Q: What stands out at this site on the acyl carrier protein from Bdellovibrionota?

A: The serine of the Asp-Ser-Leu motif, which in this family carries the phosphopantetheine arm.

Q: The target sequence is: MVQEELISKINVTLSEEFELPIEKLTSEAHLVDDLGLDSLDAVDMLVHIEDELGMKLDVEKVQHARTLGDIYKLIGEVSSDSN

The starting antibody Fv is: VH: QVQLVESGGGVVQPGRSLRLSCAASGFTSSNHPDHWVRQAPGKGLEWVAIISRSGDRKYYADSVKGRFTISRDNSKNTLHLQMNSLRAEDTAIYYCAREEEDEGLGIQFKMDMVWGQGTTVTVSS VL: QSVLTQPPSVSEAPRQRVTISCSGSSSNIDLLLVNWYQQFPGKAPKLLIYYDSDRPSGVSDRFSGSKSGTSASLAISGLQSEDEAYYYCAAIFRNSRLQVFGGGTKLTVL

Folding the sequences together gives this model.
Amino acid sequence: MVQEELISKINVTLSEEFELPIEKLTSEAHLVDDLGLDSLDAVDMLVHIEDELGMKLDVEKVQHARTLGDIYKLIGEVSSDSN
Amino acid sequence: QVQLVESGGGVVQPGRSLRLSCAASGFTSSNHPDHWVRQAPGKGLEWVAIISRSGDRKYYADSVKGRFTISRDNSKNTLHLQMNSLRAEDTAIYYCAREEEDEGLGIQFKMDMVWGQGTTVTVSS
Amino acid sequence: QSVLTQPPSVSEAPRQRVTISCSGSSSNIDLLLVNWYQQFPGKAPKLLIYYDSDRPSGVSDRFSGSKSGTSASLAISGLQSEDEAYYYCAAIFRNSRLQVFGGGTKLTVL
């Protein structure tokens, strides 16, 4: 799966699960300040992304993410390793 | 000075309802989930319910699912637990708990919680 | 039954070190984020350790946490009589969206 397809799936998942407008889902979007997520949302986000993409994310790296771009980067790393 | 104060506990018969309230004060924000945790006499802690900062996502322990409803009112800085169809096994001290201010700027799995003093619910015939 | 297993009690002499374990009950479940709470009788729990190993401001460095896969540990060094309390781990499993508590451990300082 190419990175653009991964980003698109992540954004659809986030838009549906958190009722976020798709236009707010950019690499620069701040997860807390721009998207209004909290620590329970972070756990939900982790679980939904792992289920949707069939992958296992490093929780320690997820907890340091500040922007949606940080999440995209993390997912890209895991996807590359699985190839 | 952050503080959580629970109220609404009491003695009720099985099958009855109670509504617990938790008043929060001194917090600079409510950007984190709120929790209800209970402790039955002589037993350990049990996570009962969790609600997101916006109030739109709620999760419950299997033992209370369908009977209890968590809610929050961010304008009044209050958290509630509506407990219906109460059973003897619901007898416990009920604590509310809230995340204190996050030291970071991103999403973090930080559960640095402030706890209230608890309110006692006794369900008996 | 809690899905997190702790020993019901541990005891050790003053000034010694004790370790309290916390284990997931399934071989396919990783502990995600582990907190430890201290509870004295009649009081609300108090956070000692979060994010597996971090200490809140005001918690003594005699308390330390660690995690390995499906298990976690709280270590208490330089034991003092005021450390007698119940200790609870809490964690999120990757296969569960809810936080769970361990059954609790009573620490006795002999």
């Amino acid at each position: 799966m190419v990175q653009e397809e991964l980003i698109s799936k992540i954004n659809v998942t986030l838009s549906e699960e958190f009722e976020l407008p798709i236009e707010k889902l950019t690499s620069e979007a701040h997860l807390v300040d721009d998207l209004g997520l909290d620590s329970l949302d972070a756990v939900d986000m982790l679980v939904h992304i792992e289920d949707e993409l069939g992958m296992k994310l490093d929780v320690e790296k997820v907890q340091h993410a500040r922007t949606l771009g940080d999440i995209y980067k993390l997912i890209g790393e895991v996807s590359s390793d699985s190839n | 000075q952050v503080q959580l104060v629970e109220s609404g506990g009491g003695v009720v018969q099985p099958g009855r309802s109670l509504r617990l309230s938790c008043a929060a004060s001194g917090f600079t924000s409510s950007n984190h989930p709120d929790h209800w945790v209970r402790q039955a006499p002589g037993k350990g802690l049990e996570w009962v319910a969790i609600i997101s900062r916006s109030g739109d996502r709620k999760y419950y322990a299997d033992s209370v699912k369908g009977r209890f409803t968590i809610s929050r009112d961010n304008s009044k800085n209050t958290l509630h637990l509506q407990m219906n169809s109460l059973r003897a096994e619901d007898t416990a001290i009920y604590y509310c708990a809230r995340e204190e201010e996050d030291e970071g700027l991103g999403i973090q799995f930080k559960m640095d919680m402030v706890w209230g003093q608890g309110t006692t619910v006794t369900v008996s015939s | 039954q809690s899905v997190l297993t702790q020993p019901p009690s541990v005891s050790e002499a003053p000034r010694q070190r004790v370790t309290i374990s916390c284990s997931g009950s399934s071989s396919n479940i990783d502990l995600l984020l582990v907190n430890w709470y201290q509870q004295f009788p009649g009081k609300a729990p108090k956070l000692l350790i979060y994010y597996d190993s971090d200490r809140p401001s005001g918690v003594s460095d005699r308390f330390s946490g660690s995690k390995s896969g499906t298990s976690a540990s709280l270590a208490i060094s330089g034991l003092q009589s005021e450390d007698e309390a119940y200790y609870y781990c809490a964690a999120i499993f990757r296969n569960s969206r809810l936080q769970v508590f361990g059954g609790g451990t009573k620490l006795t300082v002999l």

How should I read the results?

A: All structures and outcomes are computed predictions about the interface, not measurements. Numbering is sequential along each chain, making that serine S39. Antibody residues are marked heavy or light; the rest are the target's. Each mutant is compared with the template, the best design so far.

Q: Heavy N31 and H32 graze D38, and heavy I107 in CDR-H3 contacts L31, L37 and A42. Should heavy N31K/H32L/I107L keep, gain or lose binding?

A: It is predicted to keep it. Heavy K31 pairs with D33, and heavy L107 adds D38 and a backbone hydrogen bond to A65. Light R94 loses its bond to L57, perhaps offsetting this.

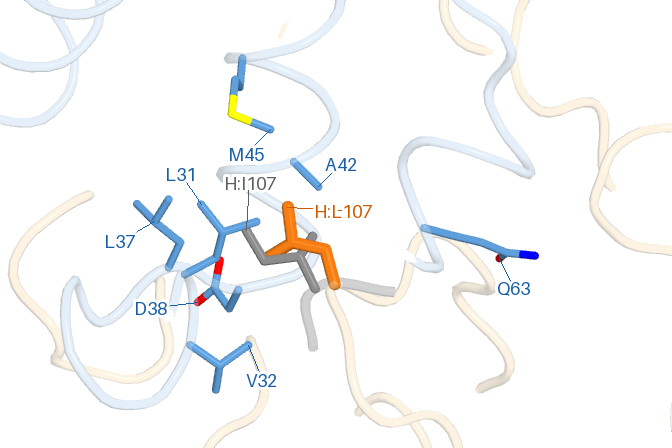
Heavy I107L near L31, L37 and A42, with the old side chain gray, the new orange and the target blue. Throughout, dashed lines are the polar contacts of just the one model drawn; the discussion ignores those that don't recur across predictions.

Q: Heavy R57 in CDR-H2 forms salt bridges with D41 and D44; light I92 touches V43. Does heavy R57Y/light I92S gain or lose affinity?

A: Predicted affinity falls sharply, and no reliable pose emerges. Losing either the positive charge or the hydrophobic contact could be responsible.

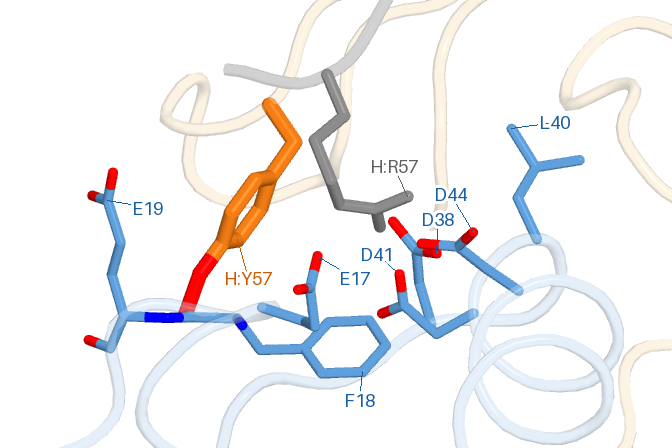
Heavy R57Y near F18, D41 and D44.

Q: Heavy G106 skims R66, heavy I107 meets L31, L37 and A42, and light R97 contacts V47 and D51. Is heavy G106R/I107L with light R97H harmful or helpful?

A: Helpful, by prediction, and it becomes the template. Heavy R106 lies against R66 despite their like charges, heavy L107 adds V32, D38 and the A65 bond, and light H97 hydrogen-bonds to D44. The leucine brought no gain earlier, so the combination may matter.

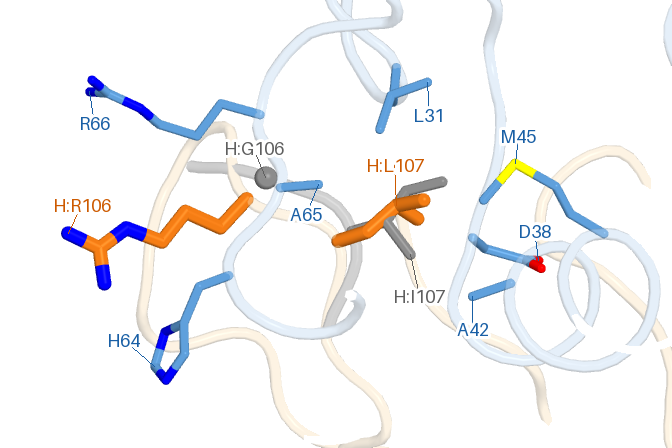
Heavy G106R/I107L near L31, A65 and R66.

Q: Heavy Y59 touches L40 and hydrogen-bonds to D44; light L32 in CDR-L1 rests on L46 and V59. How does heavy Y59F/light L32R compare?

A: Its predicted affinity falls far short. Heavy F59 lacks the hydroxyl for D44, while light R32 trades hydrophobic packing for a salt bridge to E50, beside positive K56. Either could be costly.

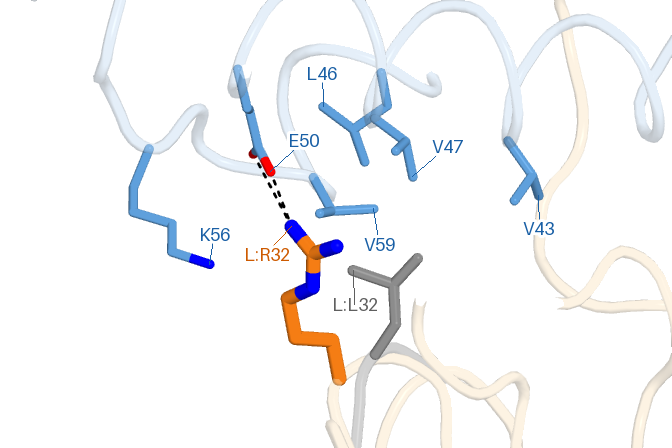
Light L32R near L46, E50 and K56.

Q: Heavy H32 grazes D38, heavy L107 bonds to A65, and heavy F109 covers the hydrophobic patch around V43, L46 and V59. Could heavy H32Y/L107P/F109L tighten the hold?

A: No, the modelled hold is looser and the pose moves. Proline has no amide hydrogen to donate, and heavy L109 misses V43, L46 and V59, so CDR-H3 probably seats less well.

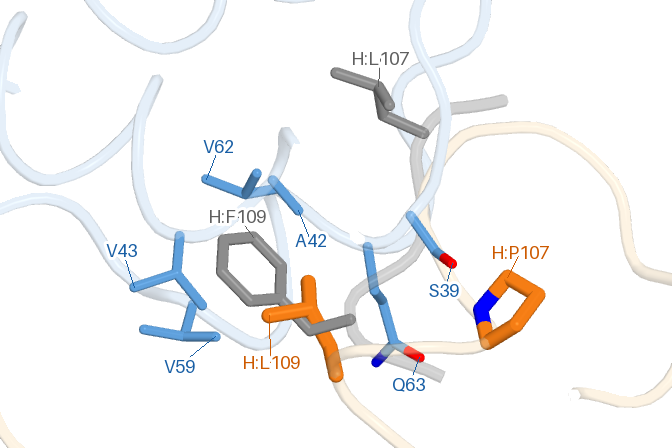
Heavy L107P/F109L near A42, V62 and Q63, with the old binder overlaid on the new pose.

Q: Heavy S54 has no stable contact, and heavy K110 brushes S39. What is expected of heavy S54N/K110P?

A: It is likely to keep its binding. Heavy P110 settles against S39 and V43 while heavy L107 leaves V32, possibly an even trade.

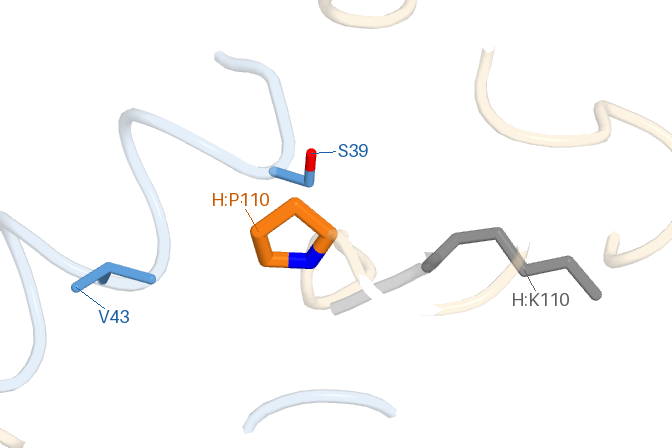
Heavy K110P beside S39 and V43.

Q: Heavy R53 bonds to the V32 and L37 backbone, heavy E99 bonds to S39, and light Y51 touches Q63. Does heavy R53Q/E99L with light Y51F gain or lose affinity?

A: It loses predicted affinity. Light F51 keeps Q63, but heavy Q53 bonds to G36 instead, heavy L99 cannot bond to S39, and heavy L107 sheds packing. The lost hydrogen bonds plausibly matter.

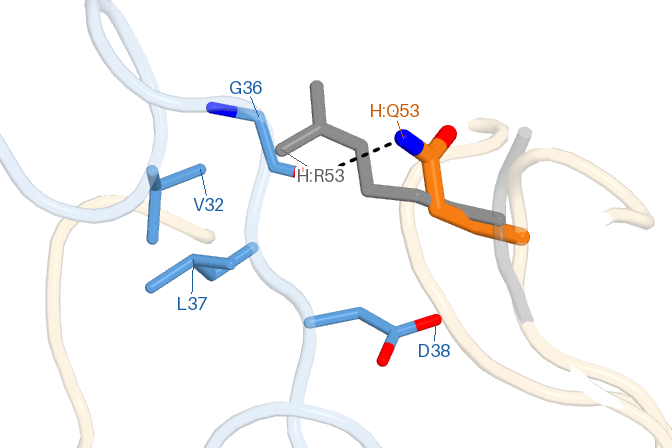
Heavy R53Q near V32, G36, L37 and D38.

Q: Heavy Y59 bonds to D44, E99 to S39 and L107 to A65. Is heavy Y59E/E99R/L107I harmful or helpful?

A: Very harmful, apparently, as no dependable pose is predicted. Isoleucine works in the starting design, so suspicion falls on the new charges, including a glutamate near acidic D44.

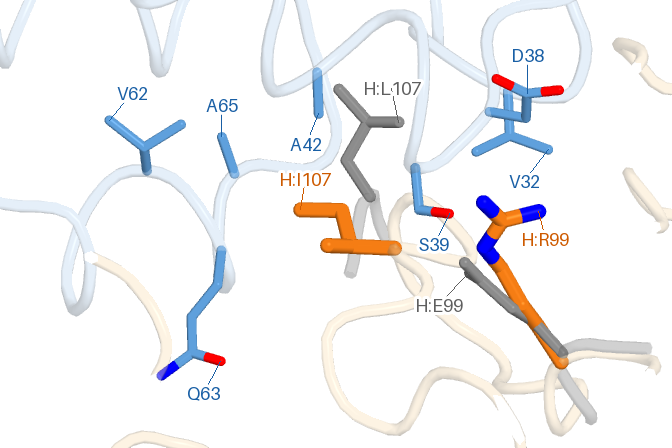
Heavy E99R/L107I near S39, A42 and A65, overlaid on the earlier pose.

Q: Heavy Q108 skims S39 and Q63; light L33 touches V59. How does heavy Q108T/light L33F compare?

A: It closely matches the template's predicted affinity. Both new side chains only graze the target, and losing heavy L107's bond to A65 seems to cost little.

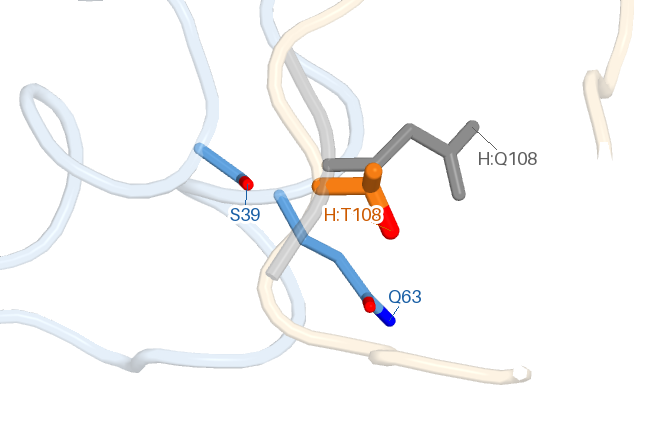
Heavy Q108T near S39 and Q63.

Q: Heavy I50 touches L40, heavy R57 meets F18, D41 and D44, and light L32 meets L46 and V59. Could heavy I50V/R57K with light L32Y tighten the hold?

A: No, the computed hold stays similar. Heavy V50 keeps L40 and light Y32 keeps L46. Heavy K57 preserves the salt bridges, suggesting that charge matters most there.

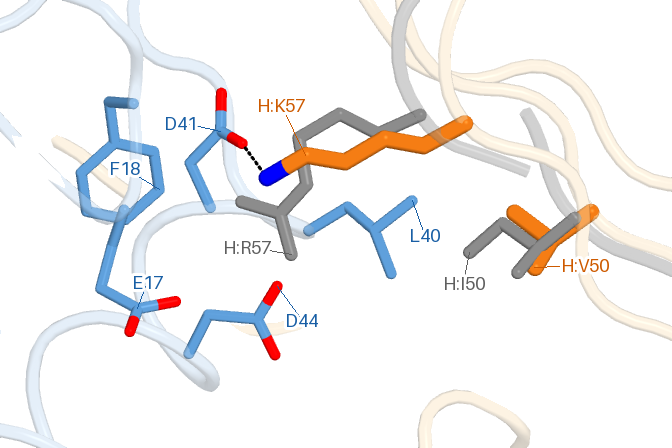
Heavy I50V/R57K near L40, D41 and D44.

Q: Heavy S52 sits at the edge of D38 and L40; light L32 contacts L46 and V59. Should heavy S52Y/light L32F keep, gain or lose binding?

A: A large loss is likely, with no credible pose. Since a ring was just tolerated at light 32, crowding by heavy Y52 is the likelier cause.

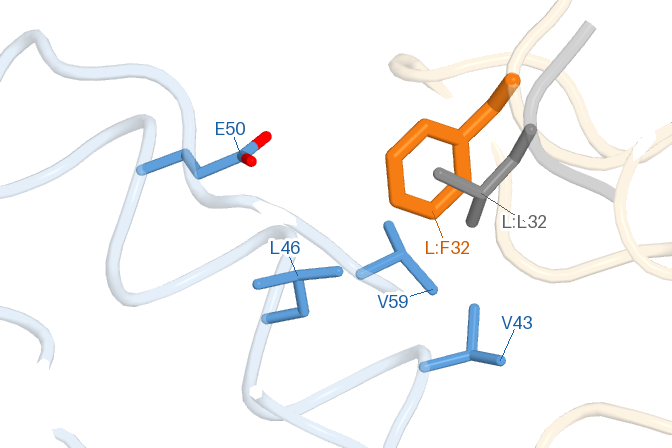
Light L32F near V43, L46 and V59.

Q: Heavy D56 has no lasting contact, G104 brushes V32 and K110 brushes S39. Does heavy D56S/G104E/K110P gain or lose affinity?

A: It gains predicted affinity and becomes the template. Heavy E104 bonds through its backbone to R66, and heavy P110 meets S39 and V43. The proline gave no gain earlier, so the other mutations probably contribute.

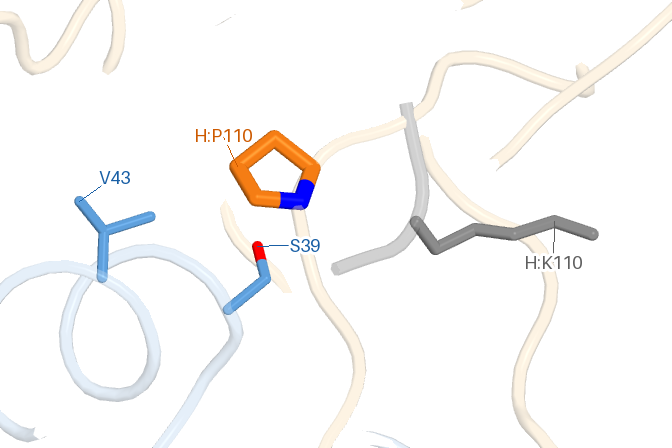
Heavy K110P next to S39 and V43.

Q: Heavy I50 touches L40, heavy P110 meets S39 and V43, and light R94 in CDR-L3 pairs with E50. Is heavy I50F/P110H with light R94K harmful or helpful?

A: Very harmful, the prediction says. The pose moves, heavy H110 loses V43, and light K94 switches to D51. Heavy F50 keeps L40, though its bulk may displace the target.

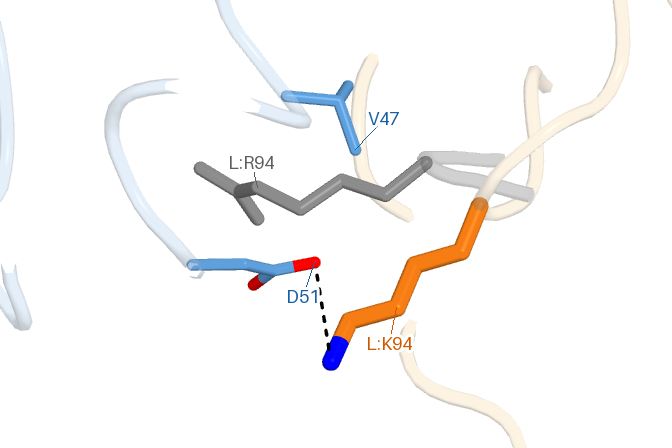
Light R94K near V47 and D51, with the old binder overlaid on the new pose.

Q: Light L33 touches V59, and light N95 makes no consistent contact. How does light L33F/N95Y compare?

A: It outperforms the template in predicted affinity and replaces it. Light F33 keeps V59, while light Y95 lays its ring on V47 and hydrogen-bonds to D51. Tyrosine suits that mixed surface and probably contributes, though it is never tested alone.

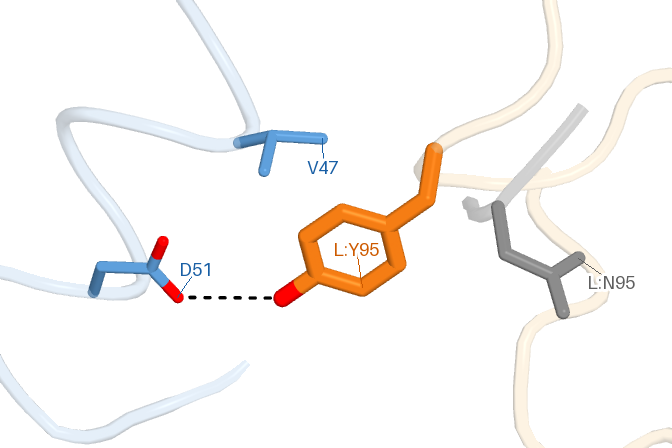
Light N95Y beside V47 and D51.

Q: Heavy E99 bonds to S39, R106 contacts H64 and R66, and P110 meets S39 and V43. Could heavy E99H/R106W/P110S tighten the hold?

A: No, the modelled hold is much looser. Heavy W106 finds A42, M45 and V62 in a shifted pose, but heavy H99 and S110 lose their contacts. The new packing seemingly cannot compensate.

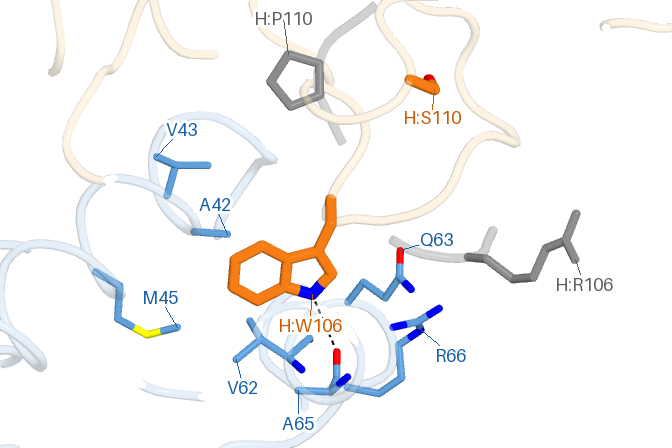
Heavy R106W/P110S near A42, M45 and V62, with the old binder overlaid on the new pose.

Q: Heavy L107 nestles among L31, L37 and A42; light R94 pairs with E50 and bonds to the L57 backbone. What is expected of heavy L107P/light R94H?

A: It is likely to lose much of its binding. The pose changes, leaving heavy P107 on Q63 and light H94 on V59, which suggests that both anchors are displaced.

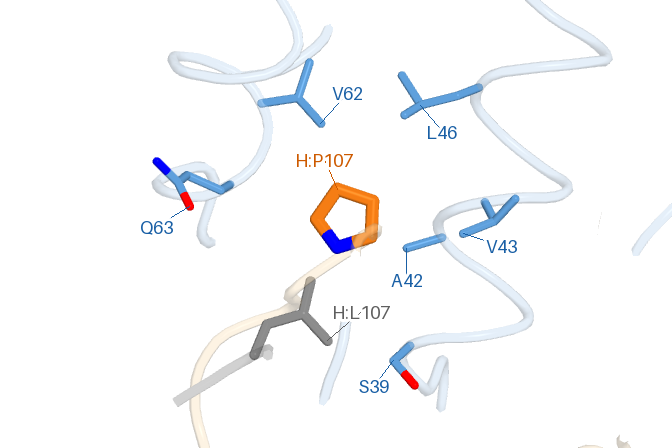
Heavy L107P near A42 and Q63, with the old binder overlaid on the new pose.

Q: Heavy Q108 skims S39 and A42; heavy M111 has no stable contact. Does heavy Q108T/M111L gain or lose affinity?

A: Predicted affinity drops sharply, although the mutated residues' contacts barely change and cannot explain it. The threonine was tolerated before, so heavy M111 may support the loop's shape.

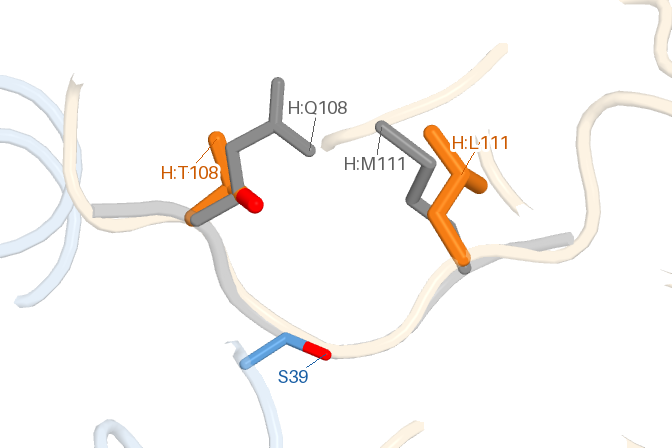
Heavy Q108T/M111L near S39.

Q: Heavy R53 bonds to the V32 and L37 backbone, S54 stays clear, and Q108 skims S39 and A42. Is heavy R53K/S54N/Q108T harmful or helpful?

A: Harmful, by prediction. Heavy K53 keeps L37 but loses V32, and the other two add no contact. Arginine's broader tip may span this loop better.

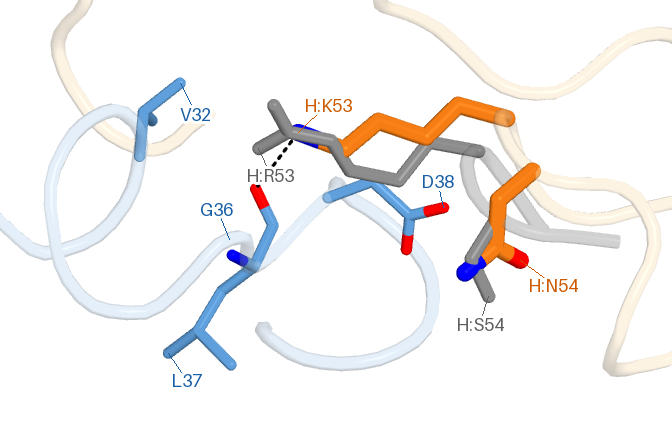
Heavy R53K/S54N near V32, G36, L37 and D38.

Q: Which design is best overall?

A: The one carrying heavy D56S/G104E/G106R/I107L/K110P and light L33F/N95Y/R97H, predicted to bind far better than the start, with a confidently modelled interface: VH: QVQLVESGGGVVQPGRSLRLSCAASGFTSSNHPDHWVRQAPGKGLEWVAIISRSGSRKYYADSVKGRFTISRDNSKNTLHLQMNSLRAEDTAIYYCAREEEDEELRLQFPMDMVWGQGTTVTVSS VL: QSVLTQPPSVSEAPRQRVTISCSGSSSNIDLLFVNWYQQFPGKAPKLLIYYDSDRPSGVSDRFSGSKSGTSASLAISGLQSEDEAYYYCAAIFRYSHLQVFGGGTKLTVL

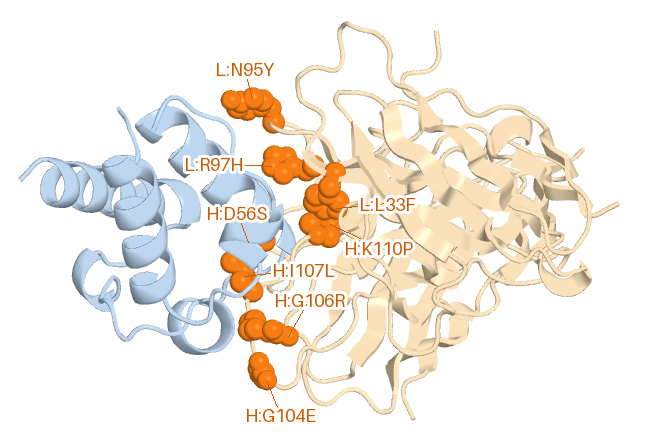
The final complex, with the target pale blue, the binder pale orange and changed side chains as orange spheres.

Q: What does this target want from a binder?

A: The predictions favor a hydrophobic center ringed by polar partners. Heavy L107 fits against L31, L37 and A42, heavy F109 covers V43, L46 and V59, and heavy P33, I50 and Y59 surround L40. Around them, the better designs keep arginine at heavy 53 for the target's loop backbone, a positive charge at heavy 57 for D41 and D44, heavy E99 for S39 and light R94 for E50. The best adds heavy R106 by H64, heavy P110 on V43 and light Y95 on V47 and D51.

The predictions disfavor proline at heavy 107, large rings at heavy 50 or 52, a charge at heavy 59 or light 32, and replacing heavy M111. Every mutant combines mutations, so these individual preferences remain inferences.